# Reading a nanobody interface, edit by edit

The target was 3-methyl-2-oxobutanoate hydroxymethyltransferase from Siphonobacter, possibly a single domain of it. Its site combined hydrophobic surfaces on helices and strands with polar and charged residues around them.

Target sequence: MKKIVLTSVLGLSIFSVQAQQTEESAIRAVVDRLFEGMAKKDTNLVRSVFHPSARLQSAFVNRQGQPLLLSQSIDAFVKAIGSIPSDTNIEERLTSCEIRVDDRLATAWAFYEFYANKESSHKGVDAFQFYKTDQGWKIIQLSDTRRK

Starting nanobody: QVQLVESGGGLVQAGGSLRLSCAASGLTFGNYVFAWFRRAPGKEREFVAAISWSDGDTYYADSVKGRFTISRDHAKNTVSLQMNSLRPEDTAVYYCAAILLFDATDDTAPSHWFYWGQGTRVTVSA

Folding the sequences together gives this model.
Amino acid sequence: MKKIVLTSVLGLSIFSVQAQQTEESAIRAVVDRLFEGMAKKDTNLVRSVFHPSARLQSAFVNRQGQPLLLSQSIDAFVKAIGSIPSDTNIEERLTSCEIRVDDRLATAWAFYEFYANKESSHKGVDAFQFYKTDQGWKIIQLSDTRRK
Amino acid sequence: QVQLVESGGGLVQAGGSLRLSCAASGLTFGNYVFAWFRRAPGKEREFVAAISWSDGDTYYADSVKGRFTISRDHAKNTVSLQMNSLRPEDTAVYYCAAILLFDATDDTAPSHWFYWGQGTRVTVSA
């Protein structure tokens, strides 16, 4: 009887790890779709990964040493992506991505490097928050830092 | 669609002055950085100056510091380059460029800038 109880507890631990991995893979797919949409300048794909209530922010220090927090809407971001000339290559690559999931909420802390025309442009952190809708995970907040 | 149109180029004698203007349209909202680049005959484009649209922060190439001044006019949606004490080596096609970023402008590589005008020619005679 005591062995059976210990086996059941270990079995539940294995199932919890596998469920966590499945959700992390789904969330990573949302991030990958965002970067694909940006690279292809596919405004429908880019818009599709965001919840309608999503907010975008950048936290940085300007050349005068002043800390700034800038915000933009999803509509403005989508329009900016769609306005990039077709012969300009952009690509965002992750160097690491840590995902945490709790029920219908998730976060990603992702170190990124941004490339323009195949040259490194800048790097930083993308800090994501996600909400699980009936249609899957959507981004509800994306904040970044930017540095050389 | 973002469009940049340069004007104000021409022929000027060494030691003279010229003012370039870049009219911007199709901008969606305010975190743009604008720059001037130039391309001398037979050379690659090189960075000249940049200005943040929102806070007015500026950056200059060493070769133009003290001679050139970049400025912006929110009411006219223009960025200007006042060029004083012109030299024959300032002869180039000058391009207005923009990026929707607020701190990438310490990067002087042309390939990192997304929006470009057609250019305006400046000729400085000896």

Numbering runs sequentially along each chain and follows no antibody scheme. All structures and binding changes came from a computational model, and none was measured.

The binder initially leaned on its third binding loop, CDR3, with help from CDR1 and CDR2. Each variant made two edits to the running best, so neither edit's effect was isolated.

## CDR2 and the target's R63 loop

As long as D57→G and Y59→L were included, the binder was predicted to underperform the starting design. Binder D57 had formed a salt bridge with target R63, and binder Y59 had rested against the same arginine. Losing both charge and ring plausibly hurt, but the variant could not be placed reliably.

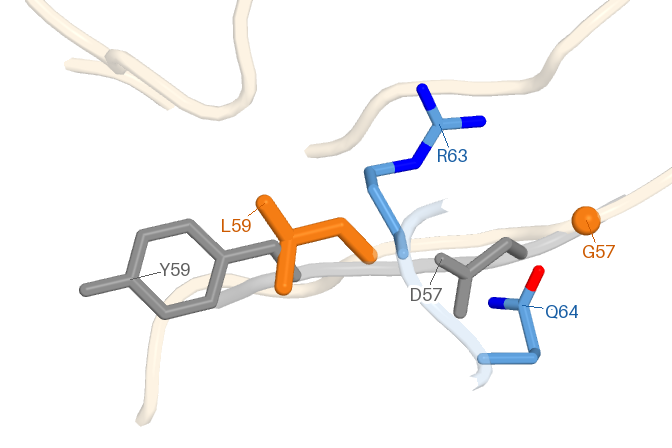
D57→G and Y59→L, with old side chains in gray, new ones in orange, and target R63 and Q64 in blue. In every panel, a dashed line is a polar contact in that particular model; some don't hold up in repeat predictions, and the text doesn't count them.

The verdict on D57→S with F114→D was weaker predicted binding, leaving the start as the running best. Binder F114 had nestled among target I84, T88, I90 and the target's own F114. A carboxylate would probably suit that greasy patch poorly, although the new pose was too uncertain to check.

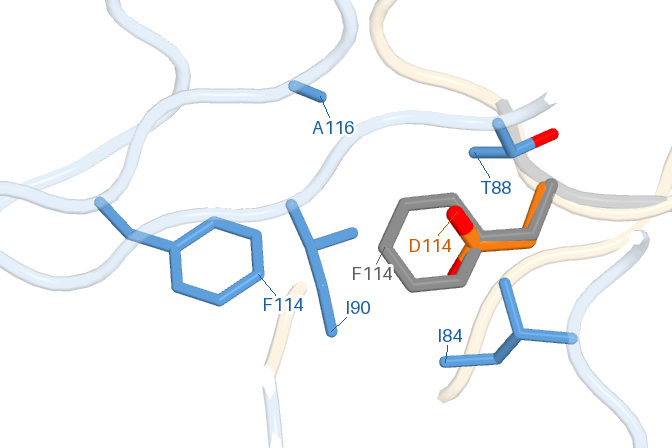
F114→D, laid onto the earlier pose, near target I84, T88, I90 and F114.

## CDR3 against the helices, and the rim

With F102→A and D103→F, the modelled complex seemed more tightly bound, and this variant became the running best. Binder position 102 gave up its packing against target S58 and R146. However, where D103 had touched target F60, the new ring reached target M38, F77, I81 and F114, and binder A104 gained a backbone hydrogen bond to target R146. Burying a ring in this hydrophobic cluster likely outweighed the loss next door.

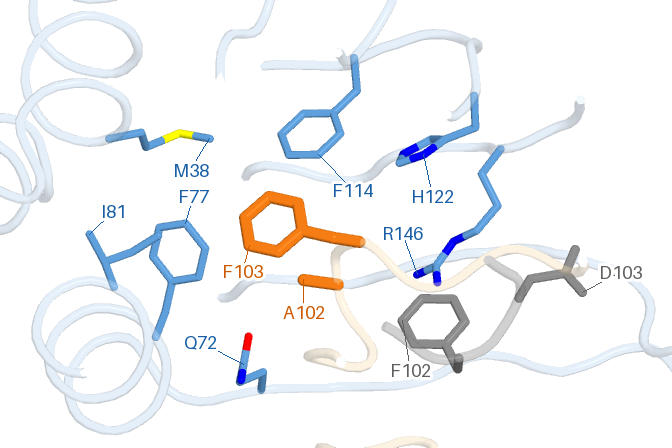
D103→F and F102→A near target M38, F77, I81 and F114, with the old binder laid onto the new pose.

With L101→P and F103→L, the predicted association deteriorated. Of the target cluster, leucine retained only F114, suggesting that being hydrophobic was not enough without reach. Proline, which has no amide hydrogen and constrains the chain, lost the backbone hydrogen bond that binder L101 had made to target R146.

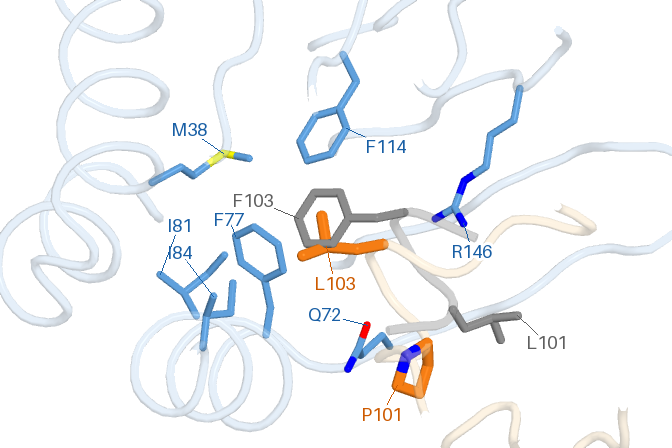
F103→L and L101→P near target M38, F77, I81, F114 and R146.

With Y32→T and S54→E included, the binder was expected to track the running best closely, and the edits were not kept. Binder Y32 had only grazed target A80 and S83, and binder S54 target L70. Neither replacement made a lasting contact, so there was apparently little at stake.

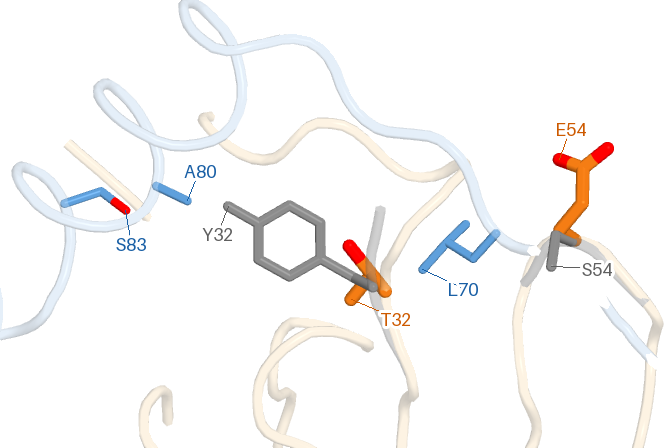
Y32→T and S54→E near target L70, A80 and S83.

## CDR3 at the E119 strand and the I90 patch

For S111→Y with F114→V, the prediction was far worse binding. Binder S111 had hydrogen-bonded to target N117 and E119. Tyrosine may have crowded that polar spot while valine underfilled the patch around target I90, but no dependable pose emerged to show this.

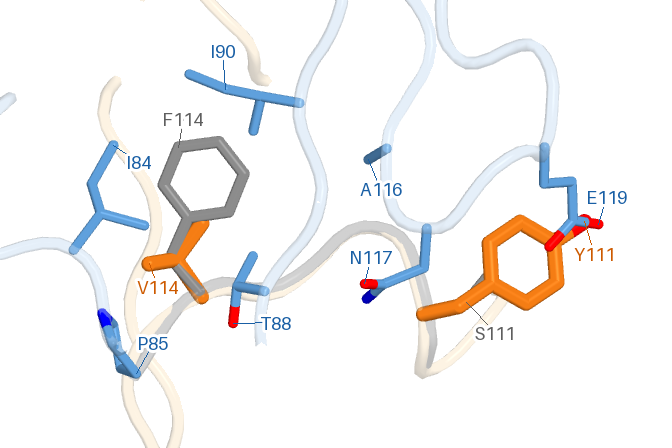
F114→V and S111→Y, laid onto the earlier pose, near target I84, I90, N117 and E119.

With A102→F and A109→R, the computed complex seemed more tightly bound, and both edits were carried forward. Each alanine had scarcely reached the target. The restored F102 now lay against target F77, taking over that contact from binder F103. R109 formed a salt bridge with target E119 and a hydrogen bond to the backbone of target S120, a natural job for a long, positive side chain.

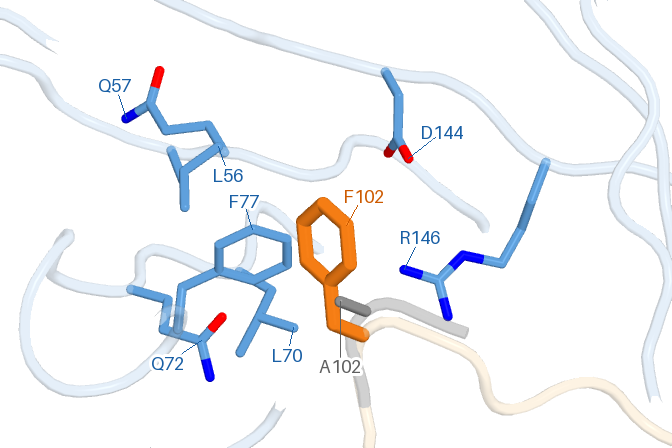
A102→F near target L56, Q57, F77 and R146.

With R109→Q and F114→L, the modelled association weakened. Neutral glutamine could not keep the salt bridge to target E119. Leucine still met target T88 and I90 but lost target I84 and F114, so either edit could have been responsible.

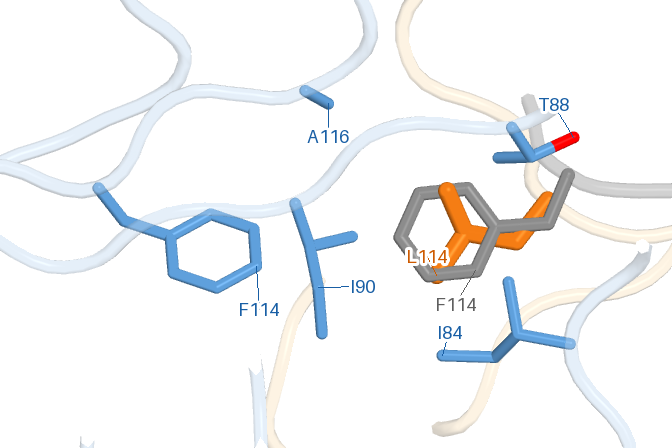
F114→L near target I84, T88, I90 and F114.

As long as it carried L101→W and F114→Y, the binder was predicted to fall far short of the running best. Tryptophan kept leucine's contacts and added target S58, while tyrosine lost only target F114. These contacts did not explain so large a drop, though extra bulk or a partly buried hydroxyl might have contributed.

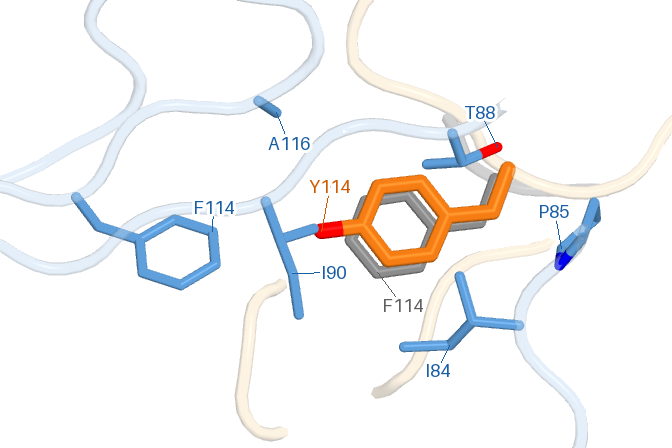
F114→Y near target I84, T88, I90 and F114.

## The middle of CDR3 and its flanks

The L101→G and D106→L variant came out as a weaker binder in the model. Glycine kept the backbone bond to target R146 but had no side chain to offer target L70. Leucine still touched target R63, without aspartate's salt bridge. Staying near a partner was probably no substitute for matching its chemistry.

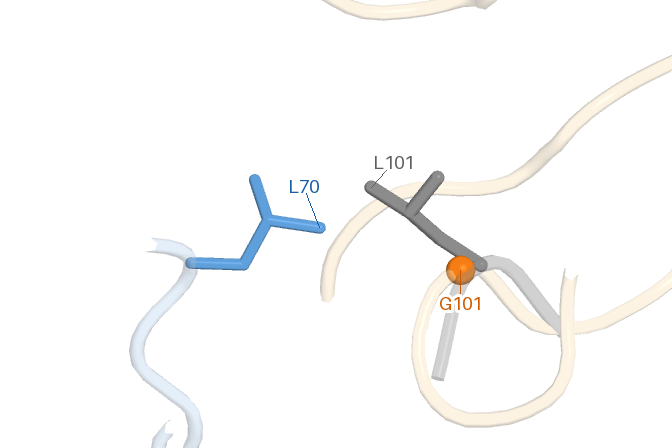
L101→G beside target L70.

With F103→D and D107→S, the predicted complex seemed far more loosely bound. Binder D107 had only brushed target S121 and K148, whereas binder F103 had been seated against target M38, I81 and F114. Aspartate lost that packing and is costly to strip of water, making position 103 the likelier cause.

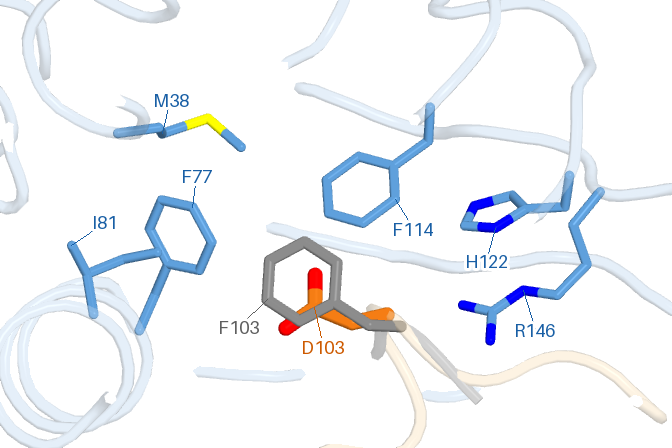
F103→D near target M38, F77, I81 and F114.

With T105→N and F114→P, the computed association deteriorated sharply. Binder position 105 traded contact with target H122 for a hydrogen bond to target S121. Proline retained only target I84 from the hydrophobic patch. Binder R109 and S111 also lost hydrogen bonds, suggesting a disturbance that spread along the loop.

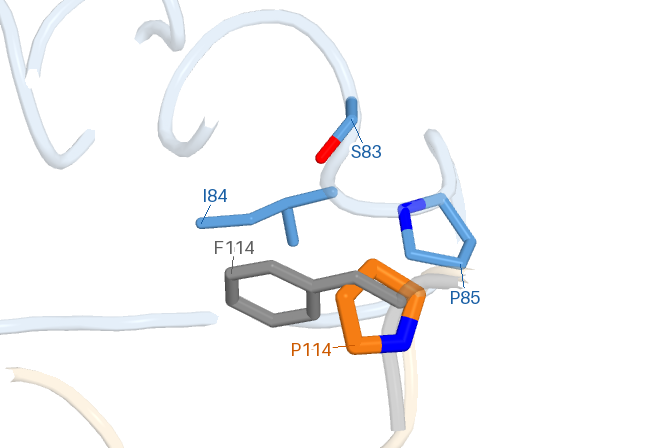
F114→P near target S83, I84 and P85, with the old binder laid onto the new pose.

With N31→S and R109→Y included, the binder was expected to trail the running best by a wide margin. Binder position 31 had little contact either way, but tyrosine lost arginine's hold on target E119 and S120. Binder D106 also switched its salt bridge from target R63 to K148, so the arginine may have helped position the loop.

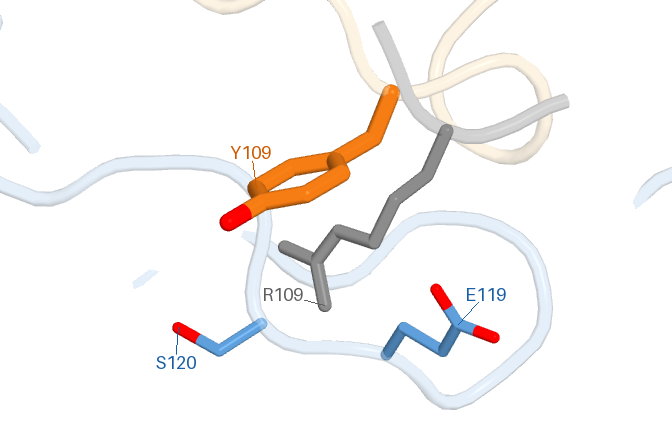
R109→Y beside target E119 and S120.

## Around target Q72 and the neighbouring helix

For F102→Y with Y115→L, the forecast was poorer binding. Y102 preserved the contacts with target F77 and R146. At binder position 115, leucine kept target P85 but lost target I84 and the hydrogen bond to target S83. The contacts could not distinguish a cost from those losses from a cost of the added hydroxyl at 102.

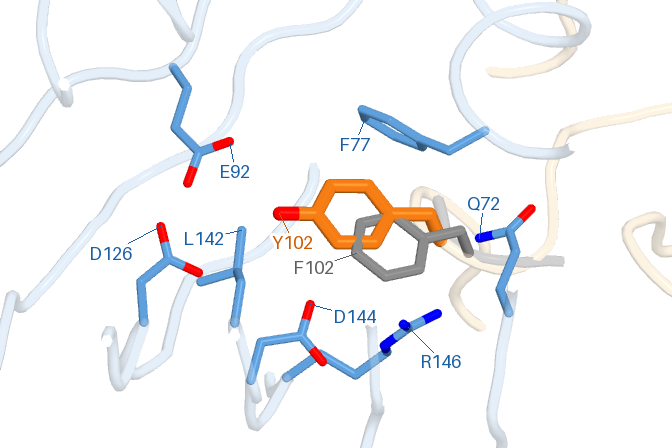
F102→Y near target Q72, F77, D144 and R146.

With L101→F and F102→S, the modelled complex seemed more loosely bound. F101 added contact with target F60, and serine hydrogen-bonded to target Q72, but the ring against target F77 was gone. The additions apparently failed to repay that loss.

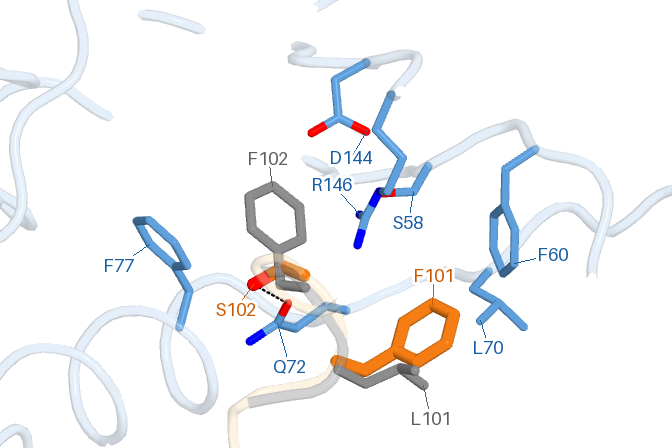
F102→S and L101→F near target F60, L70, Q72 and F77.

With L100→Y and Y115→S, the predicted association improved, giving a new running best. Binder L100 had touched only target A80. Tyrosine also lay against target Q72 and F77 and hydrogen-bonded to that glutamine, as binder N31 now did too. A ring with a polar tip appeared to suit this mixed surface. S115 made no persistent contact, so binder Y115's contacts were dispensable in this setting.

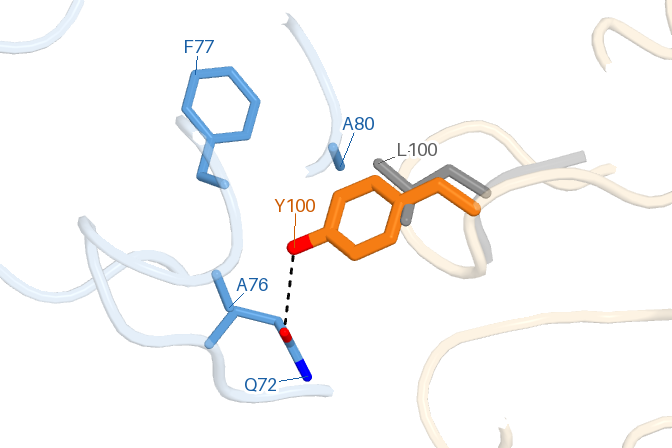
L100→Y near target Q72, A76, F77 and A80.

As long as Y100→N and F114→L were present, the binder was predicted to underperform the running best. Asparagine kept the hydrogen bond to target Q72 but lost the ring's packing against target Q72 and F77, while leucine lost target A116. Both smaller side chains probably covered too little surface.

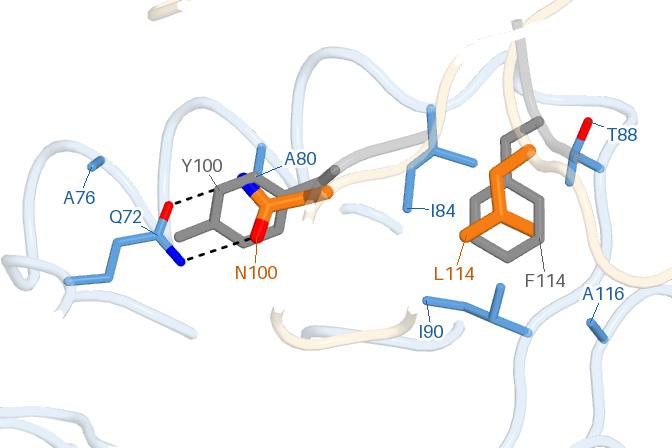
F114→L and Y100→N near target Q72, A80, I84, I90 and A116.

## The whole interface

The best design overall carried L100→Y, D103→F, A109→R and Y115→S, with F102 restored. It was predicted to bind far better than the start, and its interface was modelled with confidence.

Final sequence: QVQLVESGGGLVQAGGSLRLSCAASGLTFGNYVFAWFRRAPGKEREFVAAISWSDGDTYYADSVKGRFTISRDHAKNTVSLQMNSLRPEDTAVYYCAAIYLFFATDDTRPSHWFSWGQGTRVTVSA

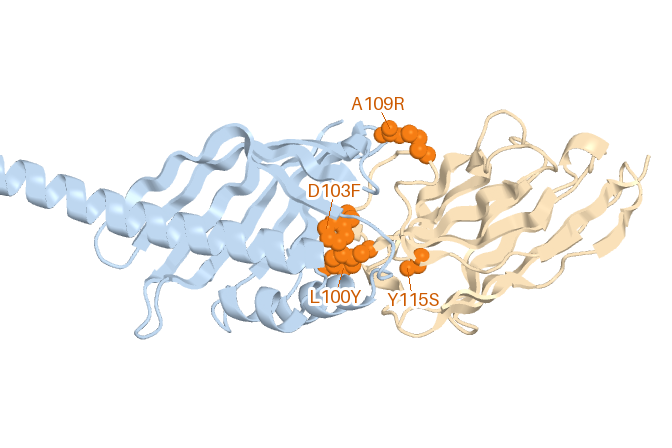
The final complex, with the target in pale blue, the binder in pale orange, and side chains that differ from the start as orange spheres.

Within the limits of paired edits, the predictions favored a CDR3 anchored by aromatic rings. That meant tyrosine at binder position 100 for target Q72, F77 and A80, and phenylalanine at 102 for target F77 and the L56 to S58 strand. It also meant phenylalanine at binder 103 for target M38, I81 and F114, and at binder 114 for target I84, T88, I90 and A116.

Around these rings, they favored binder L101 against target L70 and backbone hydrogen bonds from binder 101, 102 and 104 to target R146. Complementary polar groups completed the fit: an acid at binder 106 for target R63, and arginine at binder 109 and a small hydroxyl at 111 for target E119.

The changes to avoid, by these predictions, were a charge or a smaller side chain at binder 103 or 114, an added hydroxyl at 102 or 114, proline at 101 or 114, and removal of the charges that formed salt bridges.